User: The target is the peptidase C39-like domain-containing protein from Eubacteriales.

Target sequence: MKREFIYGQCNNPISQLCYGKSRKPVSKVGCGVVALYNALVFKGIDAEFSDLLRAMEKLGMPWLFGVFGTKPFGLKRYFKKNNIPFKNYISVKHFKNSLTDGKIGIVCAWNKGFRGLHFYCICSENGEYRSMNFVSSDQALSFDLLQITPMRFVTGYIL

Starting minibinder sequence: SRRRLRRLYRRLAPTATLEEVERAAREFARLAGGVPERGAVRFARRLARVAGPRRALREFADEFF

Folding the sequences together gives this model.
Amino acid sequence: MKREFIYGQCNNPISQLCYGKSRKPVSKVGCGVVALYNALVFKGIDAEFSDLLRAMEKLGMPWLFGVFGTKPFGLKRYFKKNNIPFKNYISVKHFKNSLTDGKIGIVCAWNKGFRGLHFYCICSENGEYRSMNFVSSDQALSFDLLQITPMRFVTGYIL
Amino acid sequence: SRRRLRRLYRRLAPTATLEEVERAAREFARLAGGVPERGAVRFARRLARVAGPRRALREFADEFF
């Protein structure tokens, strides 16, 4: 069964699930779970969202009980545990250069004002970048090309 | 080096003050090369407010160094 992408963490029944010991909802702190989920769906890896969320909890990926969402470098834990090939980047230039057609990227970046971090997926298709959950209220794929600057880029993953 | 700073801040964390958390955030911003110090410090203060300075320094060191 092919699973559908989650285009916005606020616009899906999963938004009410709680993530981490703080029991904050996915709509507020679940962007890391959504990004991982969408990347797995993109790769054709079957993953039920609530099972994924609990697996991430067991791997210690919620940051400070989930208050701060998912640890920026925590996705490595899931990929290694499940033998999923990936590359991790701390250079936005290397990330952009490596994000070629047919690959899925996960970005962890500072929000404006540097008050928190956000995870989202981005892929390249026919020379155009498309994103999922870049804005948590999105209802479809975004066609806006986000300029990822060194100032806001924390890390990225490519599968 | 990030590894040296991680070891240092992990060693300091059990007795950390808010000032030490802020210092770690500034050092992270300098190492990252593009992150404004004000932003990193603001985020680190929020970590310390939520978890106390000792836990915040440990968590910051683990994730950013």

Expert: Every structure and binding outcome here comes from prediction, and none from measurement.

User: What happens when binder Phe43 goes to Tyr?

Expert: Phe43, in helix 3, rests against target Trp63, Phe68, Trp110 and Gly116. Predicted binding is weaker, so the start remains the baseline. No reliable bound arrangement emerges; perhaps the added hydroxyl is hard to accommodate among these aromatic rings.

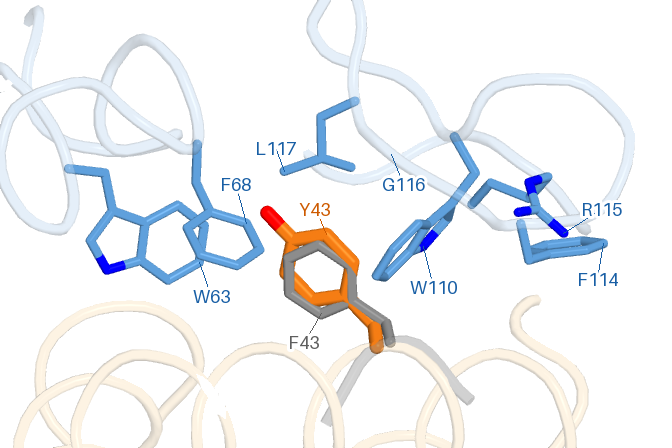
Binder Phe43 to Tyr, with the old side chain gray, the new one orange, and target residues including Trp63, Phe68 and Trp110 blue. Here and below, any dashes link polar atoms that lie close in one sampled model; the description keeps to bonds found in a majority of the models.

User: And binder Leu47 to Trp?

Expert: This helix 3 leucine touches target Trp63, Leu64 and Phe68. The replacement underperforms in silico. The binder cannot be placed with confidence, possibly because the indole is too bulky.

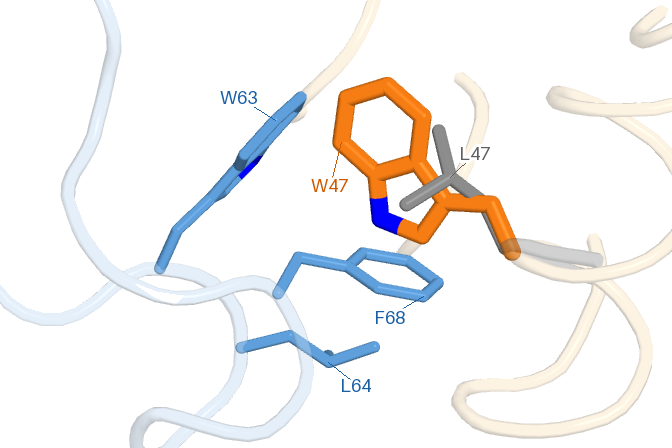
Binder Leu47 to Trp, with target Trp63, Leu64 and Phe68.

User: What about binder Arg42 to Met?

Expert: From helix 3, Arg42 hydrogen-bonds to the backbone of target Gly113. The predicted effect is negative, and the complex becomes uncertain. Methionine's side chain cannot donate that bond, which may account for the loss.

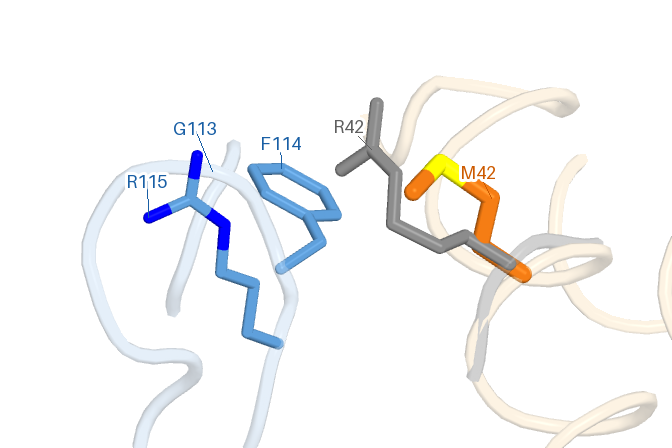
Binder Arg42 to Met, with target Gly113, Phe114 and Arg115.

User: How does binder Phe64 to Pro fare?

Expert: Phe64, in helix 4, leans on target Trp63. Predicted binding is far weaker, with no dependable placement. Proline removes the aromatic ring and probably disturbs the end of the helix.

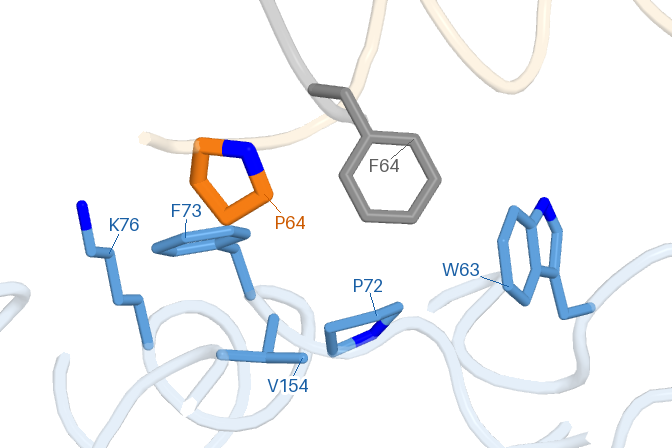
Binder Phe64 to Pro, overlaid on the baseline's pose, with target Trp63, Phe73 and Val154.

User: What does binder Pro36 to Ser do?

Expert: This loop proline lies against target Phe114 and Met151. The step has a negative predicted effect and leaves the binding geometry unresolved. Serine may loosen the loop while offering less nonpolar surface.

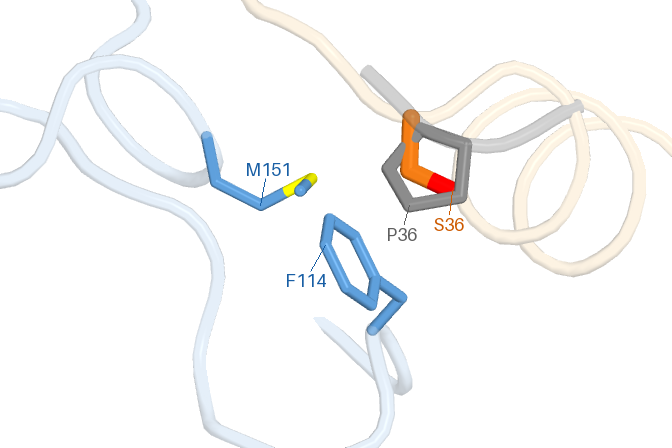
Binder Pro36 to Ser, with target Phe114 and Met151.

User: Suppose the binder takes Phe28 to Tyr and Val35 to Pro together?

Expert: Phe28, in helix 2, touches target Trp110, while loop residue Val35 only grazes target Trp110, Phe114 and Met151. The pair outperforms the start in silico and becomes the baseline. Tyr28 keeps its contact and adds a hydrogen bond to target Trp110, and Pro35 settles against target Trp110 and Phe114. Elsewhere, binder Glu63 gains a hydrogen bond to the target's Phe73 backbone, and binder Phe64 reaches target Leu117. A stiffer loop or the new bonds could help, but neither replacement can be credited alone.

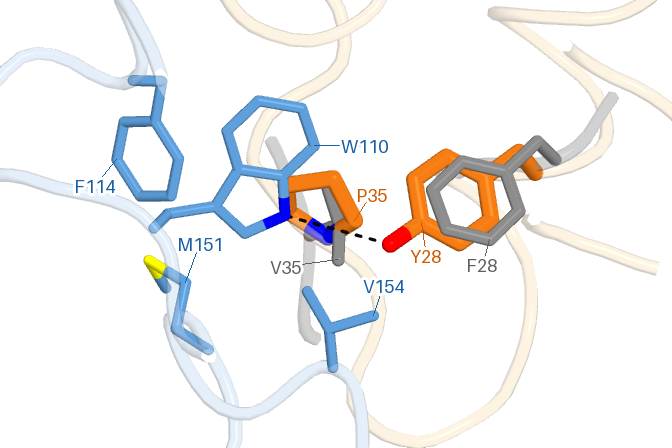
Binder Phe28 to Tyr and Val35 to Pro, with target Trp110, Phe114 and Met151.

User: What about binder Phe43 to Ile?

Expert: In this baseline, Phe43 meets target Trp63, Phe68 and Trp110. The predicted effect is strongly negative. Isoleucine touches target Trp110 and Arg115 but leaves the other rings. Binder Val50 gains target Val67, while binder Phe64 loses target Leu117. A shorter, branched side chain apparently cannot span the aromatic cluster.

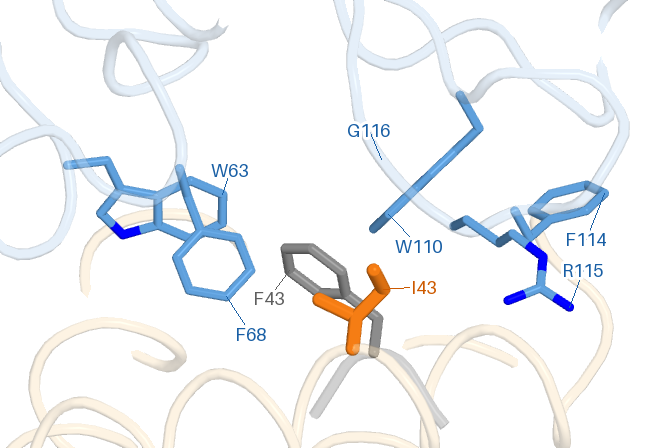
Binder Phe43 to Ile, with target Trp63, Phe68, Trp110 and Arg115.

User: And binder Val50 to Tyr?

Expert: Val50, in helix 3, contacts target Phe68. Predicted binding is stronger, and Tyr50 joins the baseline. Its ring extends across target Leu64, Phe65, Val67 and Phe68, probably covering more of this hydrophobic loop than valine can.

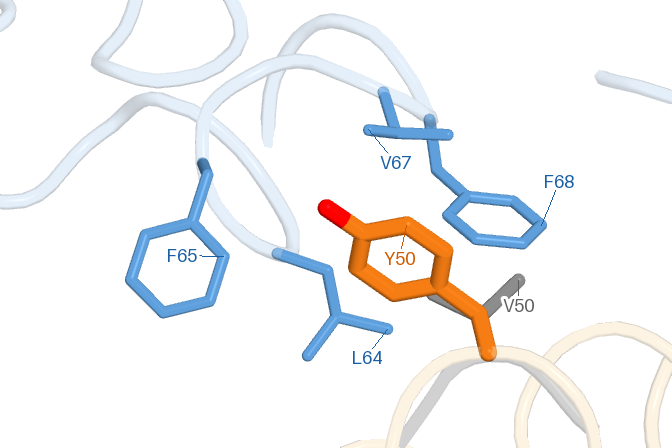
Binder Val50 to Tyr, with target Leu64, Phe65, Val67 and Phe68.

User: What follows from binder Leu47 to Phe?

Expert: Leu47 now touches target Phe68. This variant underperforms by a wide margin in silico. Phe47 reaches target Trp63, Leu64 and Phe68, but binder Tyr50 loses target Phe65. Together with the tryptophan result, this suggests that an aromatic ring here crowds its neighbours despite adding contacts.

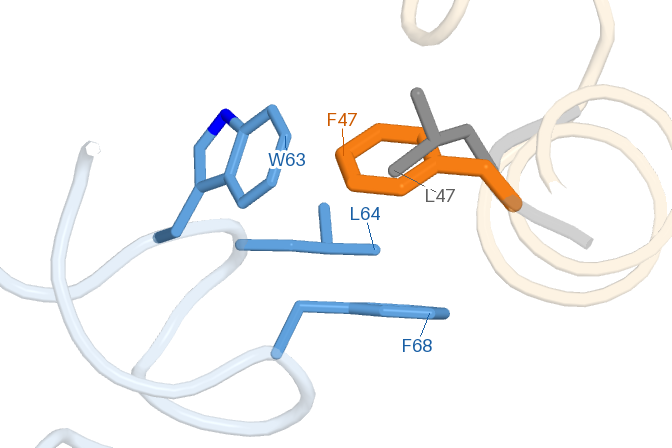
Binder Leu47 to Phe, with target Trp63, Leu64 and Phe68.

User: How about Ala51 to Thr with Glu63 to Arg in the binder?

Expert: Ala51, in helix 3, touches target Leu64. Glu63, in helix 4, lies against target Trp63, Lys71 and Pro72 and bonds to the Phe73 backbone. Predicted binding is much weaker. Thr51 makes no lasting contact, and Arg63 keeps the packing but loses the bond, while binder Phe43 gains target Arg115. Arg63 also brings positive charge near target Lys71, although a similar pairing between binder Arg42 and target Arg115 disappears. The new repulsion is a plausible cause, but the replacements' effects cannot be separated.

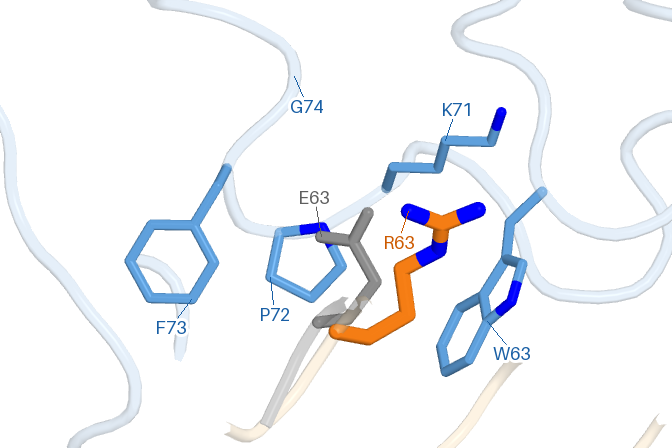
Binder Glu63 to Arg, with target Trp63, Lys71, Pro72 and Phe73.

User: And binder Glu63 to Trp by itself?

Expert: The glutamate again starts against target Trp63, Lys71 and Pro72, bonded to the Phe73 backbone. The predicted effect is sharply negative. The new tryptophan touches all of these without the hydrogen bond, and binder Phe64 loses target Val154. The site may favor a smaller, polar side chain.

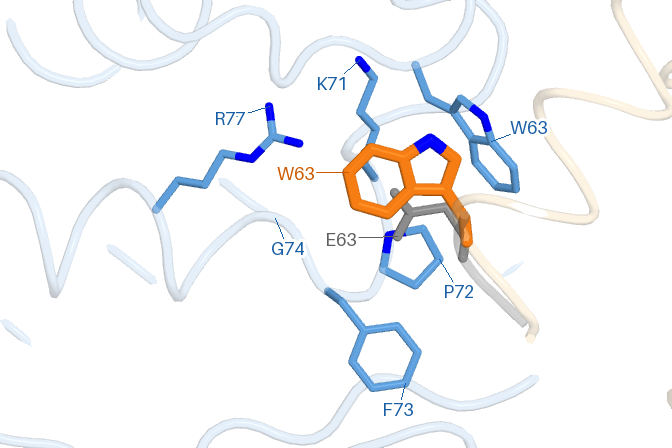
Binder Glu63 to Trp, with target Trp63, Lys71, Pro72 and Phe73.

User: What does binder Gly34 to Asp do?

Expert: This loop glycine just brushes target Pro150 and Met151. Predicted binding is far weaker. Asp34 contacts target Met151 and Arg152 and bonds to the latter's backbone, while binder Tyr28 loses its hydrogen bond to target Trp110. The contacts alone don't explain the drop; the loop may need glycine's backbone freedom.

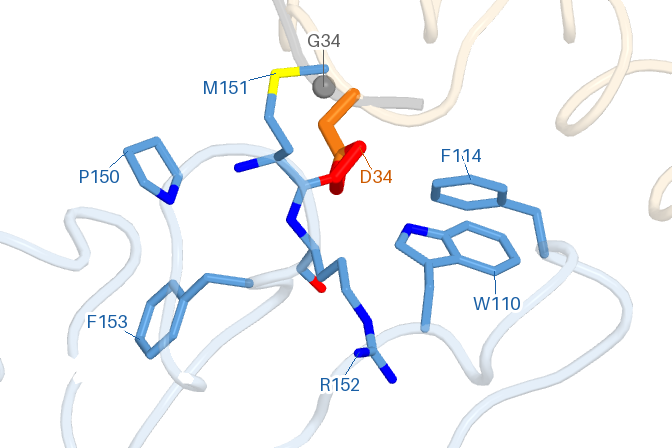
Binder Gly34 to Asp, with target Trp110, Pro150, Met151 and Arg152.

User: What if the binder combines Tyr28 to Phe and Pro36 to Asn?

Expert: Tyr28 touches and hydrogen-bonds to target Trp110, and Pro36 rests on target Phe114 and Met151. The combination underperforms heavily in silico, yielding no trustworthy complex. A cost from losing proline would fit the serine result, though either replacement could contribute.

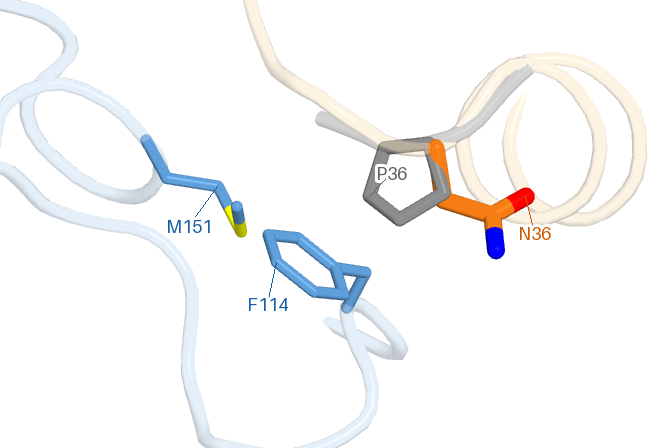
Binder Pro36 to Asn, overlaid on the baseline's pose, with target Phe114 and Met151.

User: And binder Glu63 to Gln with Phe64 to Leu?

Expert: Glu63 contacts target Trp63, Lys71, Pro72 and the Phe73 backbone; Phe64 touches target Trp63, Trp110 and Val154. Predicted binding is about unchanged, so the baseline stays. Glutamine keeps the packing without the hydrogen bond, leucine loses only target Val154, and binder Phe43 gains target Arg115. Similar shape at 63 and retained hydrophobicity at 64 may suffice, so the bond seems dispensable here.

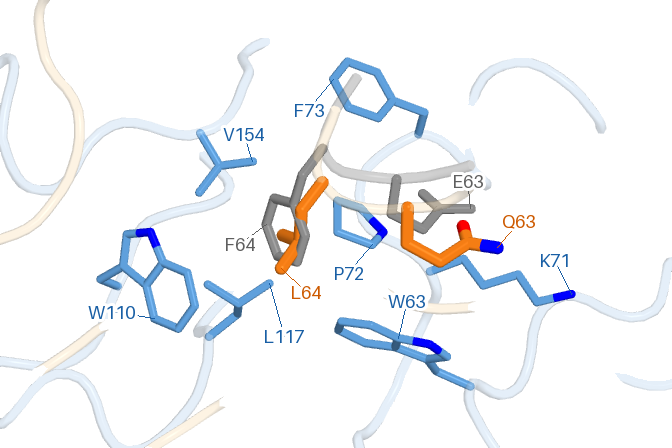
Binder Glu63 to Gln and Phe64 to Leu, with target Trp63, Lys71, Trp110 and Val154.

User: How does binder Glu59 to Tyr fare?

Expert: Glu59, in helix 4, hydrogen-bonds to target Trp63 and touches target Leu64. This step has a large negative predicted effect, and the binder's position becomes unclear. The bulky phenol probably cannot reproduce the carboxylate's bond to the indole.

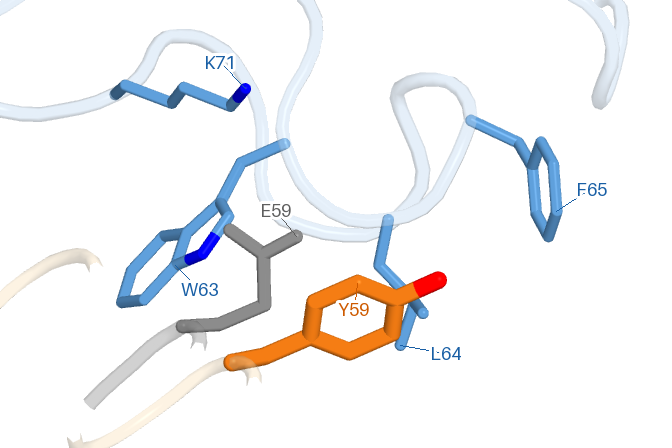
Binder Glu59 to Tyr, with target Trp63, Leu64 and Lys71.

User: What about binder Ala40 to Val?

Expert: Ala40, in helix 3, has no consistent contact with the target. Valine outperforms it in silico and is carried forward. Val40 meets target Trp110, plausibly filling a gap beside the ring. Binder Leu47 regains target Trp63, and binder Arg46 lies against target Arg115 despite their like charges, while binder Arg42 no longer sits near that charge. Binder Pro35 loses target Phe114, and binder Tyr28 loses its hydrogen bond, which thus appears nonessential.

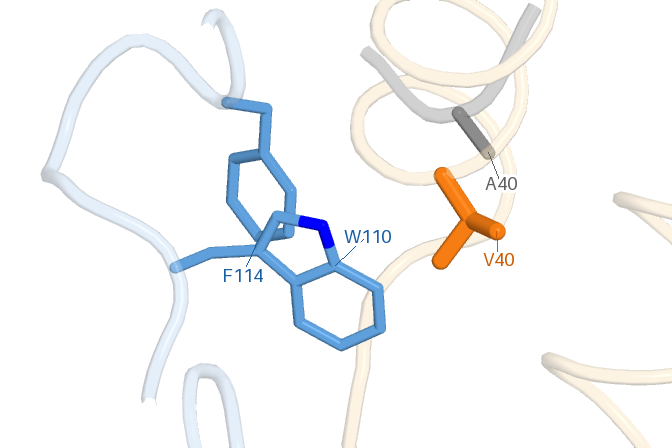
Binder Ala40 to Val, with target Trp110 and Phe114.

User: And binder Phe64 to Val?

Expert: Phe64 sits against target Trp63, Trp110 and Val154. Predicted binding is weaker. Valine keeps only the tryptophans, binder Pro36 loses target Met151, and binder Arg46 stops packing against target Arg115. Leucine also gives up target Val154 in a neutral step, so valine's shorter reach or poorer fit to a helix may matter more.

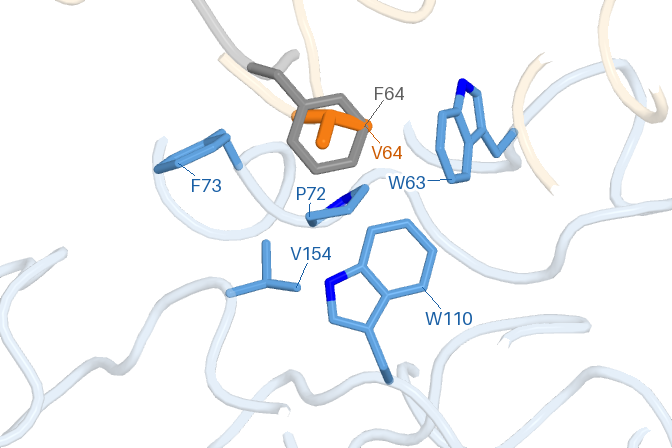
Binder Phe64 to Val, with target Trp63, Trp110 and Val154.

User: What happens with binder Arg2 to Val and Glu59 to Asp?

Expert: Arg2, in helix 1, skims target Ile90; Glu59 bonds to target Trp63 and touches target Leu64. The predicted effect is strongly negative. Val2 has no stable contact, and Asp59 keeps the bond but shifts its packing to target Trp63. Binder Leu47 gains target Leu64, binder Tyr28 loses target Trp110, and binder Arg46's charge is no longer near target Arg115. The shorter acid may pull the binder out of position, although its effect is not isolated.

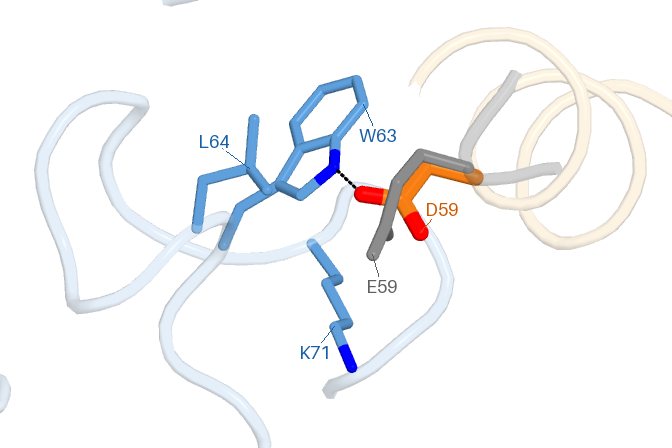
Binder Glu59 to Asp, with target Trp63, Leu64 and Lys71.

User: How about binder Glu63 to Met?

Expert: Glu63 still adjoins target Trp63, Lys71 and Pro72 and bonds to the Phe73 backbone. Methionine greatly underperforms in silico. It keeps the packing without the bond, and binder Tyr28 and Pro35 both lose target Trp110. Given the glutamine result, lost polarity seems a likelier cause than that bond alone.

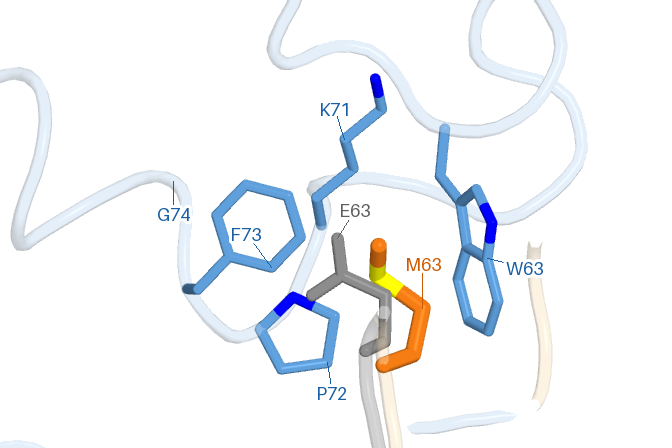
Binder Glu63 to Met, with target Trp63, Lys71, Pro72 and Phe73.

User: Which design is best overall, and what does this target want?

Expert: The best carries Phe28 to Tyr, Val35 to Pro, Ala40 to Val and Val50 to Tyr. Its predicted binding is far stronger than the start's, with a confidently modelled interface.

Final sequence: SRRRLRRLYRRLAPTATLEEVERAAREYARLAGGPPERGVVRFARRLARYAGPRRALREFADEFF

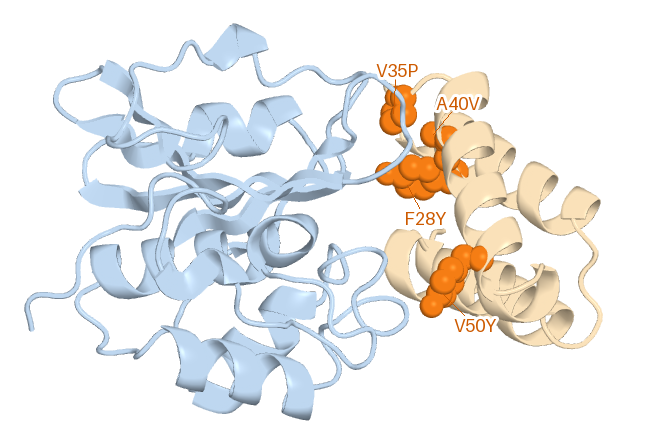
The final complex, with the target pale blue, the binder pale orange, and side chains that differ from the start as orange spheres.

The predictions favor closely fitted hydrophobic cover over target Trp63, Phe68 and Trp110. Binder Phe43 spans those rings, supported by leucine at 47, tyrosine at 50 on the target's hydrophobic loop, and a large nonpolar residue at 64. Binder Tyr28, Pro35 and Val40 gather around target Trp110, while Gly34 and Pro36 appear worth keeping in the binder's loop.

Among the binder's polar residues, they favor Arg42 bonding to the target backbone, as the unvaried Arg46 also does, Glu59 bonding to target Trp63, and glutamate or possibly glutamine at 63, near target Lys71.

They disfavor tyrosine or isoleucine at binder position 43, aromatic rings at 47, tyrosine and perhaps aspartate at 59, hydrophobic and probably positive side chains at 63, and proline or valine at 64. Added contacts alone do not ensure stronger predicted binding.